Designing an antibody Fv against an OsmC-like protein

The target, an OsmC-like protein from Acidobacteriota: MTAIIVISLRVTAPGPADARVSVGRRQFSIGRPVEFDDASPHVAALEYALGAVGGEVVNGLREFARRRRLPIEAVEALVTGELQDGLAYLEVIGETGRPRIRRIAIKVFVASVDDRTTRVLFDEMIERLPLVSTLREALDLDIELVLTS

The starting Fv, numbered sequentially within VH and within VL: VH: DVQLQESGPSLVKPSQTLSLTCSVTGDSVSSGAWSWIRKFPGNRLEYMGYVARNGSPSYNPSLKSRISITRDTSKNQYYLDLNSVTTEDTATYYCANRYGEYWGQGTLVTVSA VL: DIVLTQSPATLSVTPGNSVSLSCRASQSIEIVLHWYQQKSHESPRLLIKYASIRASGIPSRFSGSGSGTDFTLSINSVETEDFGMYFCQQDLIFPFTFGGGTKLEIK

The two are predicted to dock like this:
Amino acid sequence: MTAIIVISLRVTAPGPADARVSVGRRQFSIGRPVEFDDASPHVAALEYALGAVGGEVVNGLREFARRRRLPIEAVEALVTGELQDGLAYLEVIGETGRPRIRRIAIKVFVASVDDRTTRVLFDEMIERLPLVSTLREALDLDIELVLTS
Amino acid sequence: DVQLQESGPSLVKPSQTLSLTCSVTGDSVSSGAWSWIRKFPGNRLEYMGYVARNGSPSYNPSLKSRISITRDTSKNQYYLDLNSVTTEDTATYYCANRYGEYWGQGTLVTVSA
Amino acid sequence: DIVLTQSPATLSVTPGNSVSLSCRASQSIEIVLHWYQQKSHESPRLLIKYASIRASGIPSRFSGSGSGTDFTLSINSVETEDFGMYFCQQDLIFPFTFGGGTKLEIK
């Protein structure tokens, strides 16, 4: 018997250029899905997706380390995504294809006092993170631990 | 203790398929991502592509219609197939893990009539 | 594709002296640049990752710096075992690409 936890949230369209996500009393906005406009006041859906999996890894490592009383001094990640058929997604005339993120790369930089223990913990954590586990079945999820000292 | 070793023919005729095998020891081929890289005469390196952890490949667009990278987790091997070779495909072929930490010793493949 | 231009093509040095090797990218690759050494009859060896982080087992006389488009590999007090080819590689945008290499040779 496997327990299932249900996560629910509400999405509304309060204006012409954004969606509003409500998670209990917490809220955030998702901006327009096209052009990745620097002038836009809102983060786009694809950017949130990259941030979610990157944040899961960063926060996961910090939490796993805390529970084992392993001191780590700093954690930072560089996250990139490769969108195939992005011109079809942006509706460029004559462009066809099926837009999808084919690859997400997460490069995790960790200042640690015990590199071997940190790597063992990182490997254990990665196998237990739900968004990581889900995405690695759907796309090329490339996660690298880079230890700095 | 990860080791990689290329194997396959050293001579291939034009228009044939170049097929190479990389044998991996000390790690599971299913737990990482694995690359093929070649070095042409004159020291030019080309990243040909890789097979991701989930088994899906990524190919350099310059080779996309000719290249196939696959793996066999039961044999702990991954493979390169390069179709319709020409003399311009003469190079030393390397297998390596995705992060460049471990490389095979390289195998020279000559394409000649 | 991102083009990496290495200079000089050949660098002659007397052991004990220090050298710097340049790699320039055609567009920003942030810090996602790696340096490899390749000696005759050997496979490439990872020296520096992410512009400035030495790979495991690499002597401290090797160091790297740079970000964006301009990157430098420095070798303090070159030793005879250091002679060979040096390649930079960008790892940000697929297809990943290598520079044309710098040959380090004895003067």
């Amino acid at each position: 018997m496997t327990a299932i936890i249900v996560i629910s949230l509400r999405v509304t369209a309060p204006g012409p250029a954004d969606a509003r996500v409500s998670v209990g009393r917490r809220q955030f906005s998702i901006g327009r899905p096209v052009e990745f406009d620097d002038a836009s006041p809102h983060v786009a859906a694809l950017e949130y997706a990259l941030g979610a999996v990157g944040g899961e890894v960063v926060n996961g490592l910090r939490e796993f380390a805390r529970r084992r009383r392993l001191p780590i001094e700093a954690v930072e990640a560089l996250v990139t995504g490769e969108l195939q058929d992005g011109l079809a997604y942006l509706e460029v005339i004559g462009e066809t294809g099926r837009p999808r993120i084919r690859r997400i790369a997460i490069k995790v930089f960790v200042a640690s006092v015990d590199d071997r223990t940190t790597r063992v913990l990182f490997d254990e954590m990665i196998e237990r993170l739900p968004l990581v586990s889900t995405l690695r079945e759907a796309l090329d999820l490339d996660i690298e631990l880079v230890l700095t000292s | 203790d990860v080791q990689l070793q290329e194997s396959g023919p050293s001579l291939v005729k034009p228009s044939q398929t170049l097929s190479l095998t990389c044998s991996v020891t000390g790690d599971s081929v299913s737990s990482g991502a694995w690359s093929w890289i070649r070095k042409f005469p004159g020291n030019r390196l080309e990243y040909m592509g890789y097979v991701a952890r989930n088994g899906s490949p990524s190919y350099n667009p310059s080779l996309k219609s000719r290249i196939s990278i696959t793996r066999d987790t039961s044999k702990n091997q991954y493979y390169l197939d390069l179709n319709s070779v020409t003399t311009e495909d003469t190079a030393t072929y390397y297998c390596a893990n995705r992060y460049g930490e471990y490389w095979g010793q390289g195998t020279l493949v000559t394409v000649s009539a | 594709d991102i083009v990496l231009t290495q200079s000089p093509a050949t660098l002659s040095v007397t052991p004990g002296n220090s050298v710097s090797l340049s790699c320039r990218a055609s567009q920003s690759i942030e810090i996602v640049l790696h340096w490899y050494q390749q000696k005759s009859h050997e496979s490439p060896r990872l020296l520096i990752k992410y512009a400035s982080i030495r790979a495991s087992g690499i002597p401290s006389r090797f160091s790297g710096s740079g970000s964006g488009t301009d990157f430098t590999l420095s070798i303090n007090s070159v030793e005879t075992e250091d002679f060979g080819m040096y390649f930079c590689q960008q790892d940000l945008i697929f297809p990943f690409t290598f520079g044309g290499g710098t040959k380090l040779e004895i003067k």

All structures and binding effects here are computed predictions, not measurements.

Q: What happens with VH R53G and VH S58R, both in CDR-H2?

A: The pair is predicted to be severely damaging, leaving no reliable pose. Glycine cannot keep VH R53's salt bridge to target E127. VH S58 hydrogen-bonds to target R102, which might repel an incoming arginine.

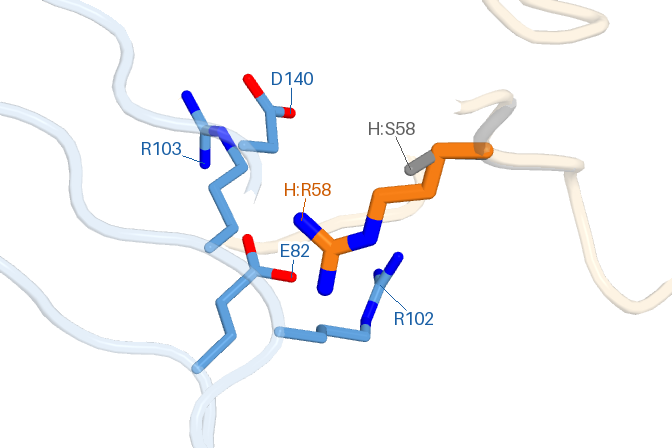
VH S58R overlaid on the parent pose near target R102 and R103, with the old side chain gray, the new one orange and target residues blue. Dashes in these pictures mark polar contacts in a single prediction; the discussion ignores those that don't recur across predictions.

Q: How do VH N54E, VH Y99R, VL Y50R and VL F94D fare together?

A: They rank far lower, and the complex cannot be placed with confidence. In the parent sequence, VH Y99 (CDR-H3) lies against target D142 and E144, and VL Y50 (CDR-L2) against target K107, F109, E144 and V146. Losing these rings may matter more than altering VH N54, hydrogen-bonded to the target L139 backbone, or the peripheral VL F94.

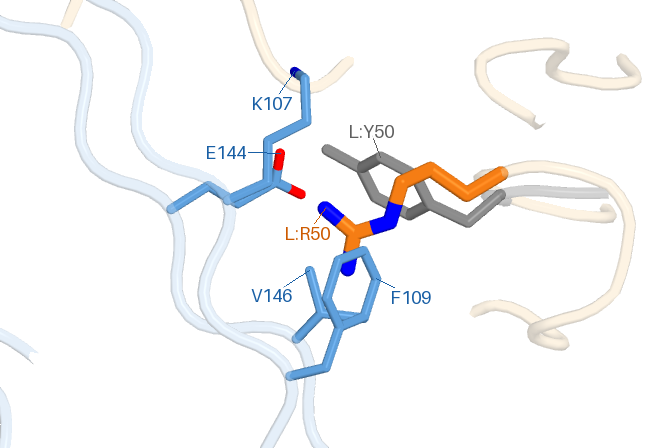
VL Y50R overlaid on the parent pose near target K107, F109 and E144.

Q: What about VH Y50F, VH R53Y, VH Y99K and VL D91E?

A: The calculation strongly disfavors them and finds no dependable pose. VH Y50F removes the hydroxyl that bonds to target R103 and D140, while VH R53 loses its charge and VH Y99 its ring. VL D91E lengthens the acid paired with target K107. No single cause can be isolated.

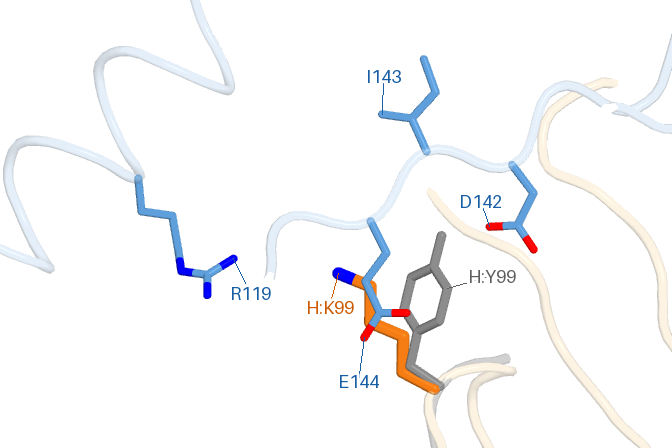
VH Y99K overlaid on the parent pose near target D142 and E144.

Q: What does VH N54Q do alone?

A: It is predicted to be tolerated, ranking about level, and is not kept. The longer amide preserves the hydrogen bond to the target L139 backbone and adds packing against target D140, without evident benefit.

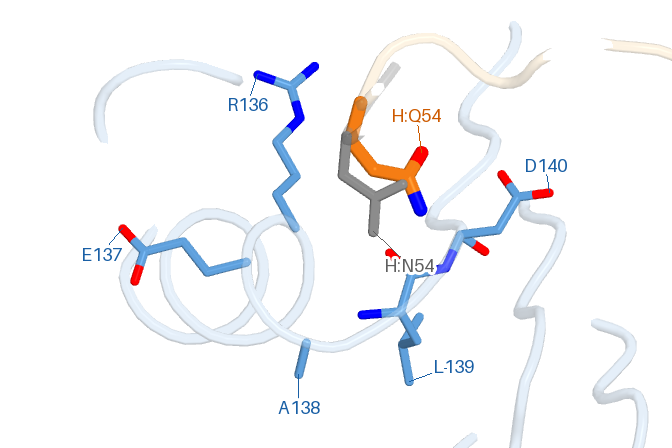
VH N54Q with target L139 and D140.

Q: How does the combination of VH Y99F, VL Y50F, VL D91N and VL F94Y rank?

A: Far lower, with no trustworthy pose. The rings remain, but the hydroxyls linking VH Y99 to target D142 and VL Y50 to target K107 and E144 disappear, as does VL D91's charge. This suggests that shape alone is insufficient on these charged strands.

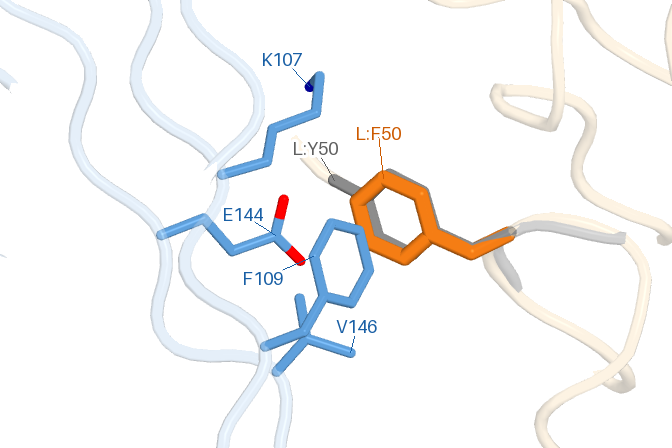
VL Y50F overlaid on the parent pose near target K107 and E144.

Q: What follows from VH S56F in CDR-H2?

A: The change is predicted to be advantageous and joins the parent sequence. Serine has no steady contact, whereas phenylalanine rests against target D140, plausibly covering surface that the smaller residue cannot reach.

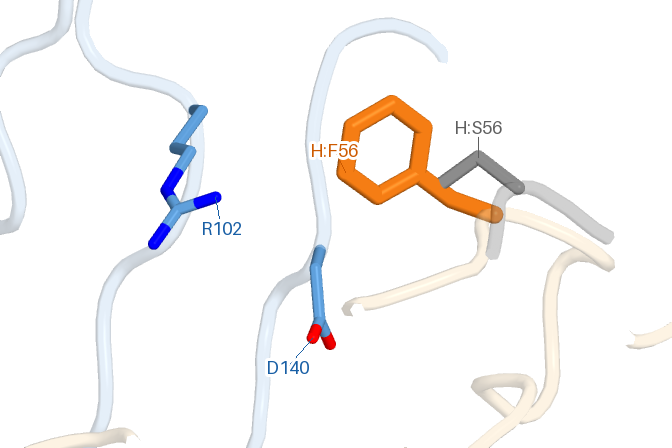
VH S56F with target R102 and D140.

Q: How do VH P57T and VL I31M compare with the parent sequence?

A: They score above it, and both are carried forward. Unlike proline, threonine has a backbone NH and allows more flexibility, which may help explain its new backbone hydrogen bond to target R102. In CDR-L1, methionine retains isoleucine's packing against target F109. VH N54 also settles against target R136. Either change could be responsible.

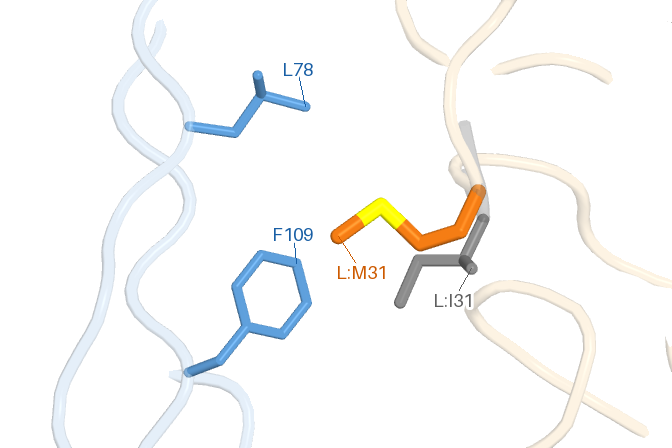
VL I31M with target L78 and F109.

Q: What comes of VH G32N, VH A52S, VH G100L and VL A55E?

A: The calculation favors the set, and all four enter the parent sequence. VH 52 only grazes target D140 before and after, and the others make no steady contact. VH Y99 gains packing against target D142, but hydrogen bonds from VH N54 to the target L139 backbone and from VH S58 to target D140 disappear. The contacts do not clearly explain the gain.

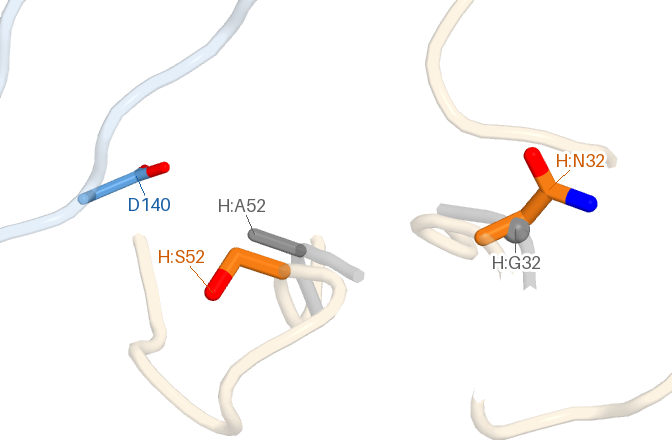
VH A52S and VH G32N with target D140.

Q: What is the effect of VH Y50L with VH S58G?

A: The variant scores far below the parent sequence and has no reliable pose. Neither replacement has a hydroxyl, so the side-chain hydrogen bonds from VH Y50 to target R103 and D140, and from VH S58 to target R102, cannot persist. These may anchor CDR-H2.

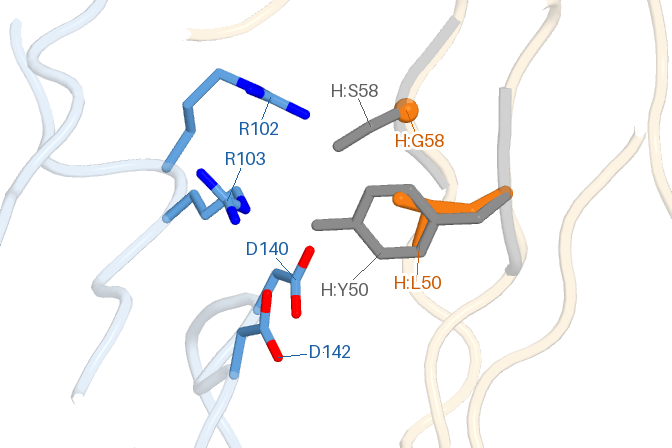
VH Y50L and VH S58G overlaid on the parent pose near target R102, R103 and D140.

Q: How does CDR-H2 respond to VH Y50F, VH S52W, VH R53T and VH F56M?

A: The set is predicted to be highly damaging, with the pose left uncertain. The VH Y50 hydroxyl and VH R53 charge go, along with the VH F56 ring, which now covers target A138, L139 and D140. Tryptophan may also crowd the space beside target D140.

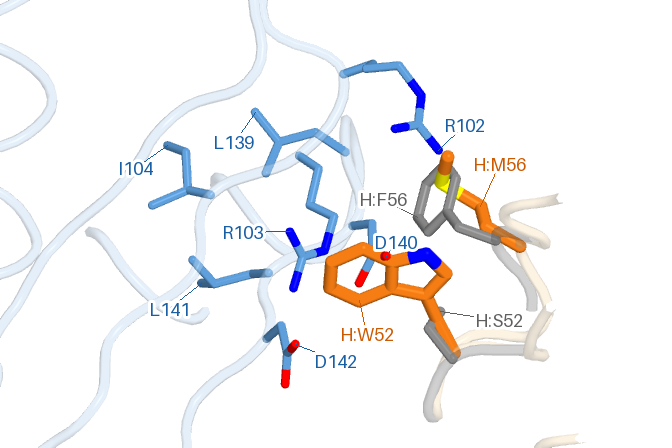
VH S52W and VH F56M overlaid on the parent pose near target L139 and D140.

Q: What does VH N54T do alone?

A: It ranks about the same, so the parent sequence stays. Asparagine now hydrogen-bonds to the target R136 backbone, and threonine does likewise while also leaning on that residue. Together with the glutamine result, this suggests that several neutral polar side chains fit.

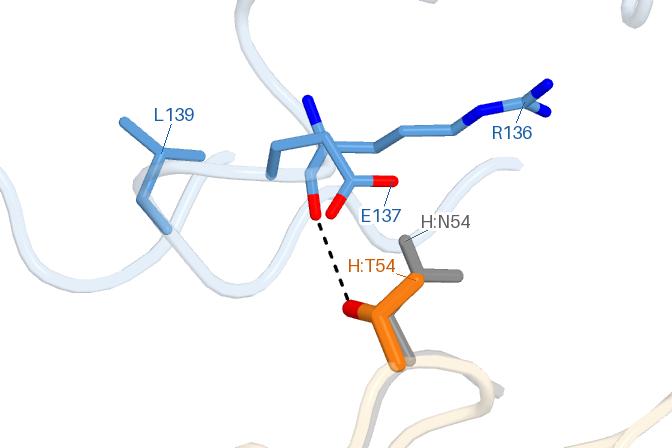
VH N54T with target R136 and L139.

Q: Where do VL E30P, VL D91G, VL L92F and VL F94Y rank?

A: Lower than the parent sequence. In CDR-L3, glycine gives up VL D91's salt bridge and backbone hydrogen bond to target K107, while in CDR-L1 proline loses most contact with target L78. VL F92 extends packing from target L78 to T80, VL Y94 settles against target R103, and VH contacts shift. These additions apparently fail to offset the losses.

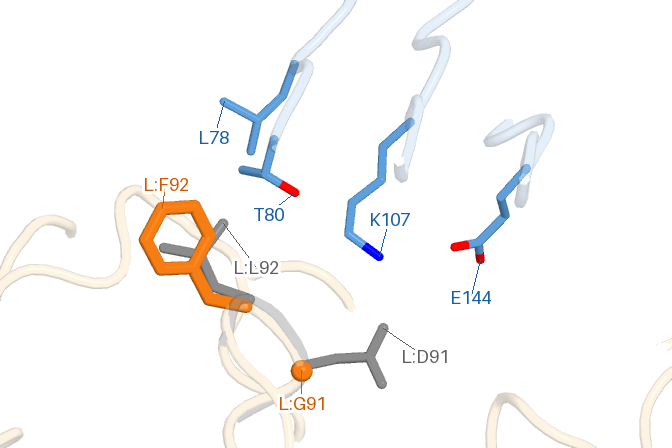
VL L92F and VL D91G with target L78, T80 and K107.

Q: What happens when VH Y99F accompanies VL Y50S?

A: The calculation disfavors the pair. VH F99 still touches target E144 but loses the hydrogen bonds to target D142 and the I143 backbone. VL S50 drops the bonds to target K107 and E144 and only brushes target F109 and V146, probably because it is too short. A new salt bridge from VL K49 to target E144 does not appear to compensate.

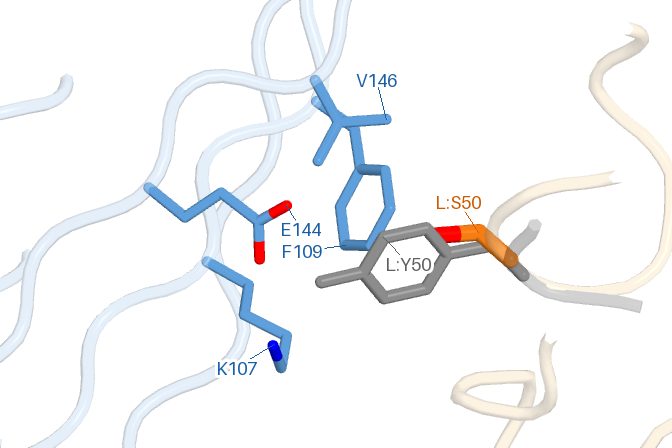
VL Y50S with target K107, F109, E144 and V146.

Q: How do VH Y50H, VL Y50R, VL F94Y and VL F96W fare?

A: They score far below the parent sequence, without a dependable pose. Histidine may fall short of VH Y50's partners, target R103 and D140, and arginine at VL 50 may be repelled by target K107. VL F94 and F96 only skim target R103 in the parent, so their share is unclear.

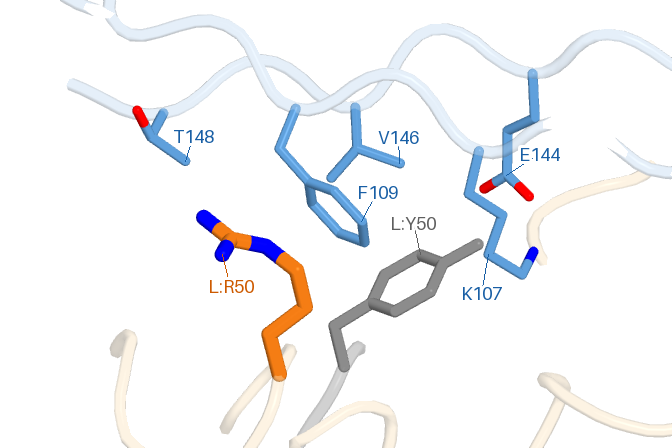
VL Y50R with target K107, F109, E144 and V146.

Q: Which design ranks highest overall?

A: The one carrying VH G32N, A52S, S56F, P57T and G100L with VL I31M and A55E. It scores far above the start, with a confidently predicted interface.

Its sequence: VH: DVQLQESGPSLVKPSQTLSLTCSVTGDSVSSNAWSWIRKFPGNRLEYMGYVSRNGFTSYNPSLKSRISITRDTSKNQYYLDLNSVTTEDTATYYCANRYLEYWGQGTLVTVSA VL: DIVLTQSPATLSVTPGNSVSLSCRASQSIEMVLHWYQQKSHESPRLLIKYASIRESGIPSRFSGSGSGTDFTLSINSVETEDFGMYFCQQDLIFPFTFGGGTKLEIK

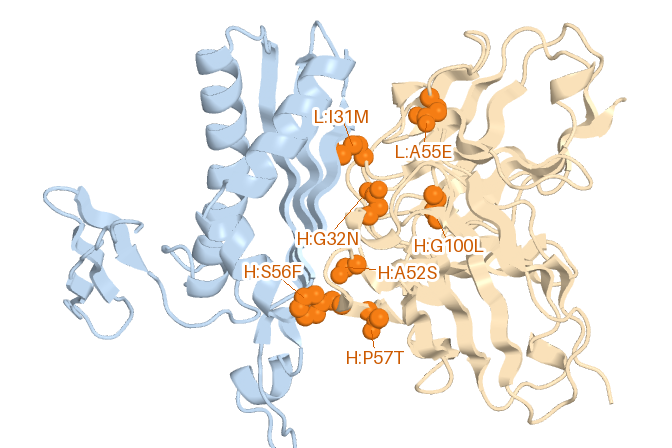
The final complex, with the target pale blue, the binder pale orange and changed side chains as orange spheres.

Q: What does this target want from a binder?

A: The predictions favor tyrosines that both pack and hydrogen-bond along its charged strands: VH Y50 at target R103 and D140, VH Y99 at target D142 and E144, and VL Y50 at target K107 and E144, beside F109 and V146. They also favor keeping VH R53 paired with target E127, VL D91 with target K107, and VH S58 with target R102. The salt bridge from VH R98 to target D142 is retained but untested.

The clearest single gain is an aromatic ring at VH 56, over target A138 to D140. Threonine at VH 57 and methionine at VL 31 are favored together, and VH 54 tolerates asparagine, glutamine or threonine.

The calculation argues against removing the tyrosine hydroxyls or rings, breaking those salt bridges, or placing arginine beside target R102 or K107. These cautions are inferred from grouped changes, so each residue's individual contribution remains uncertain.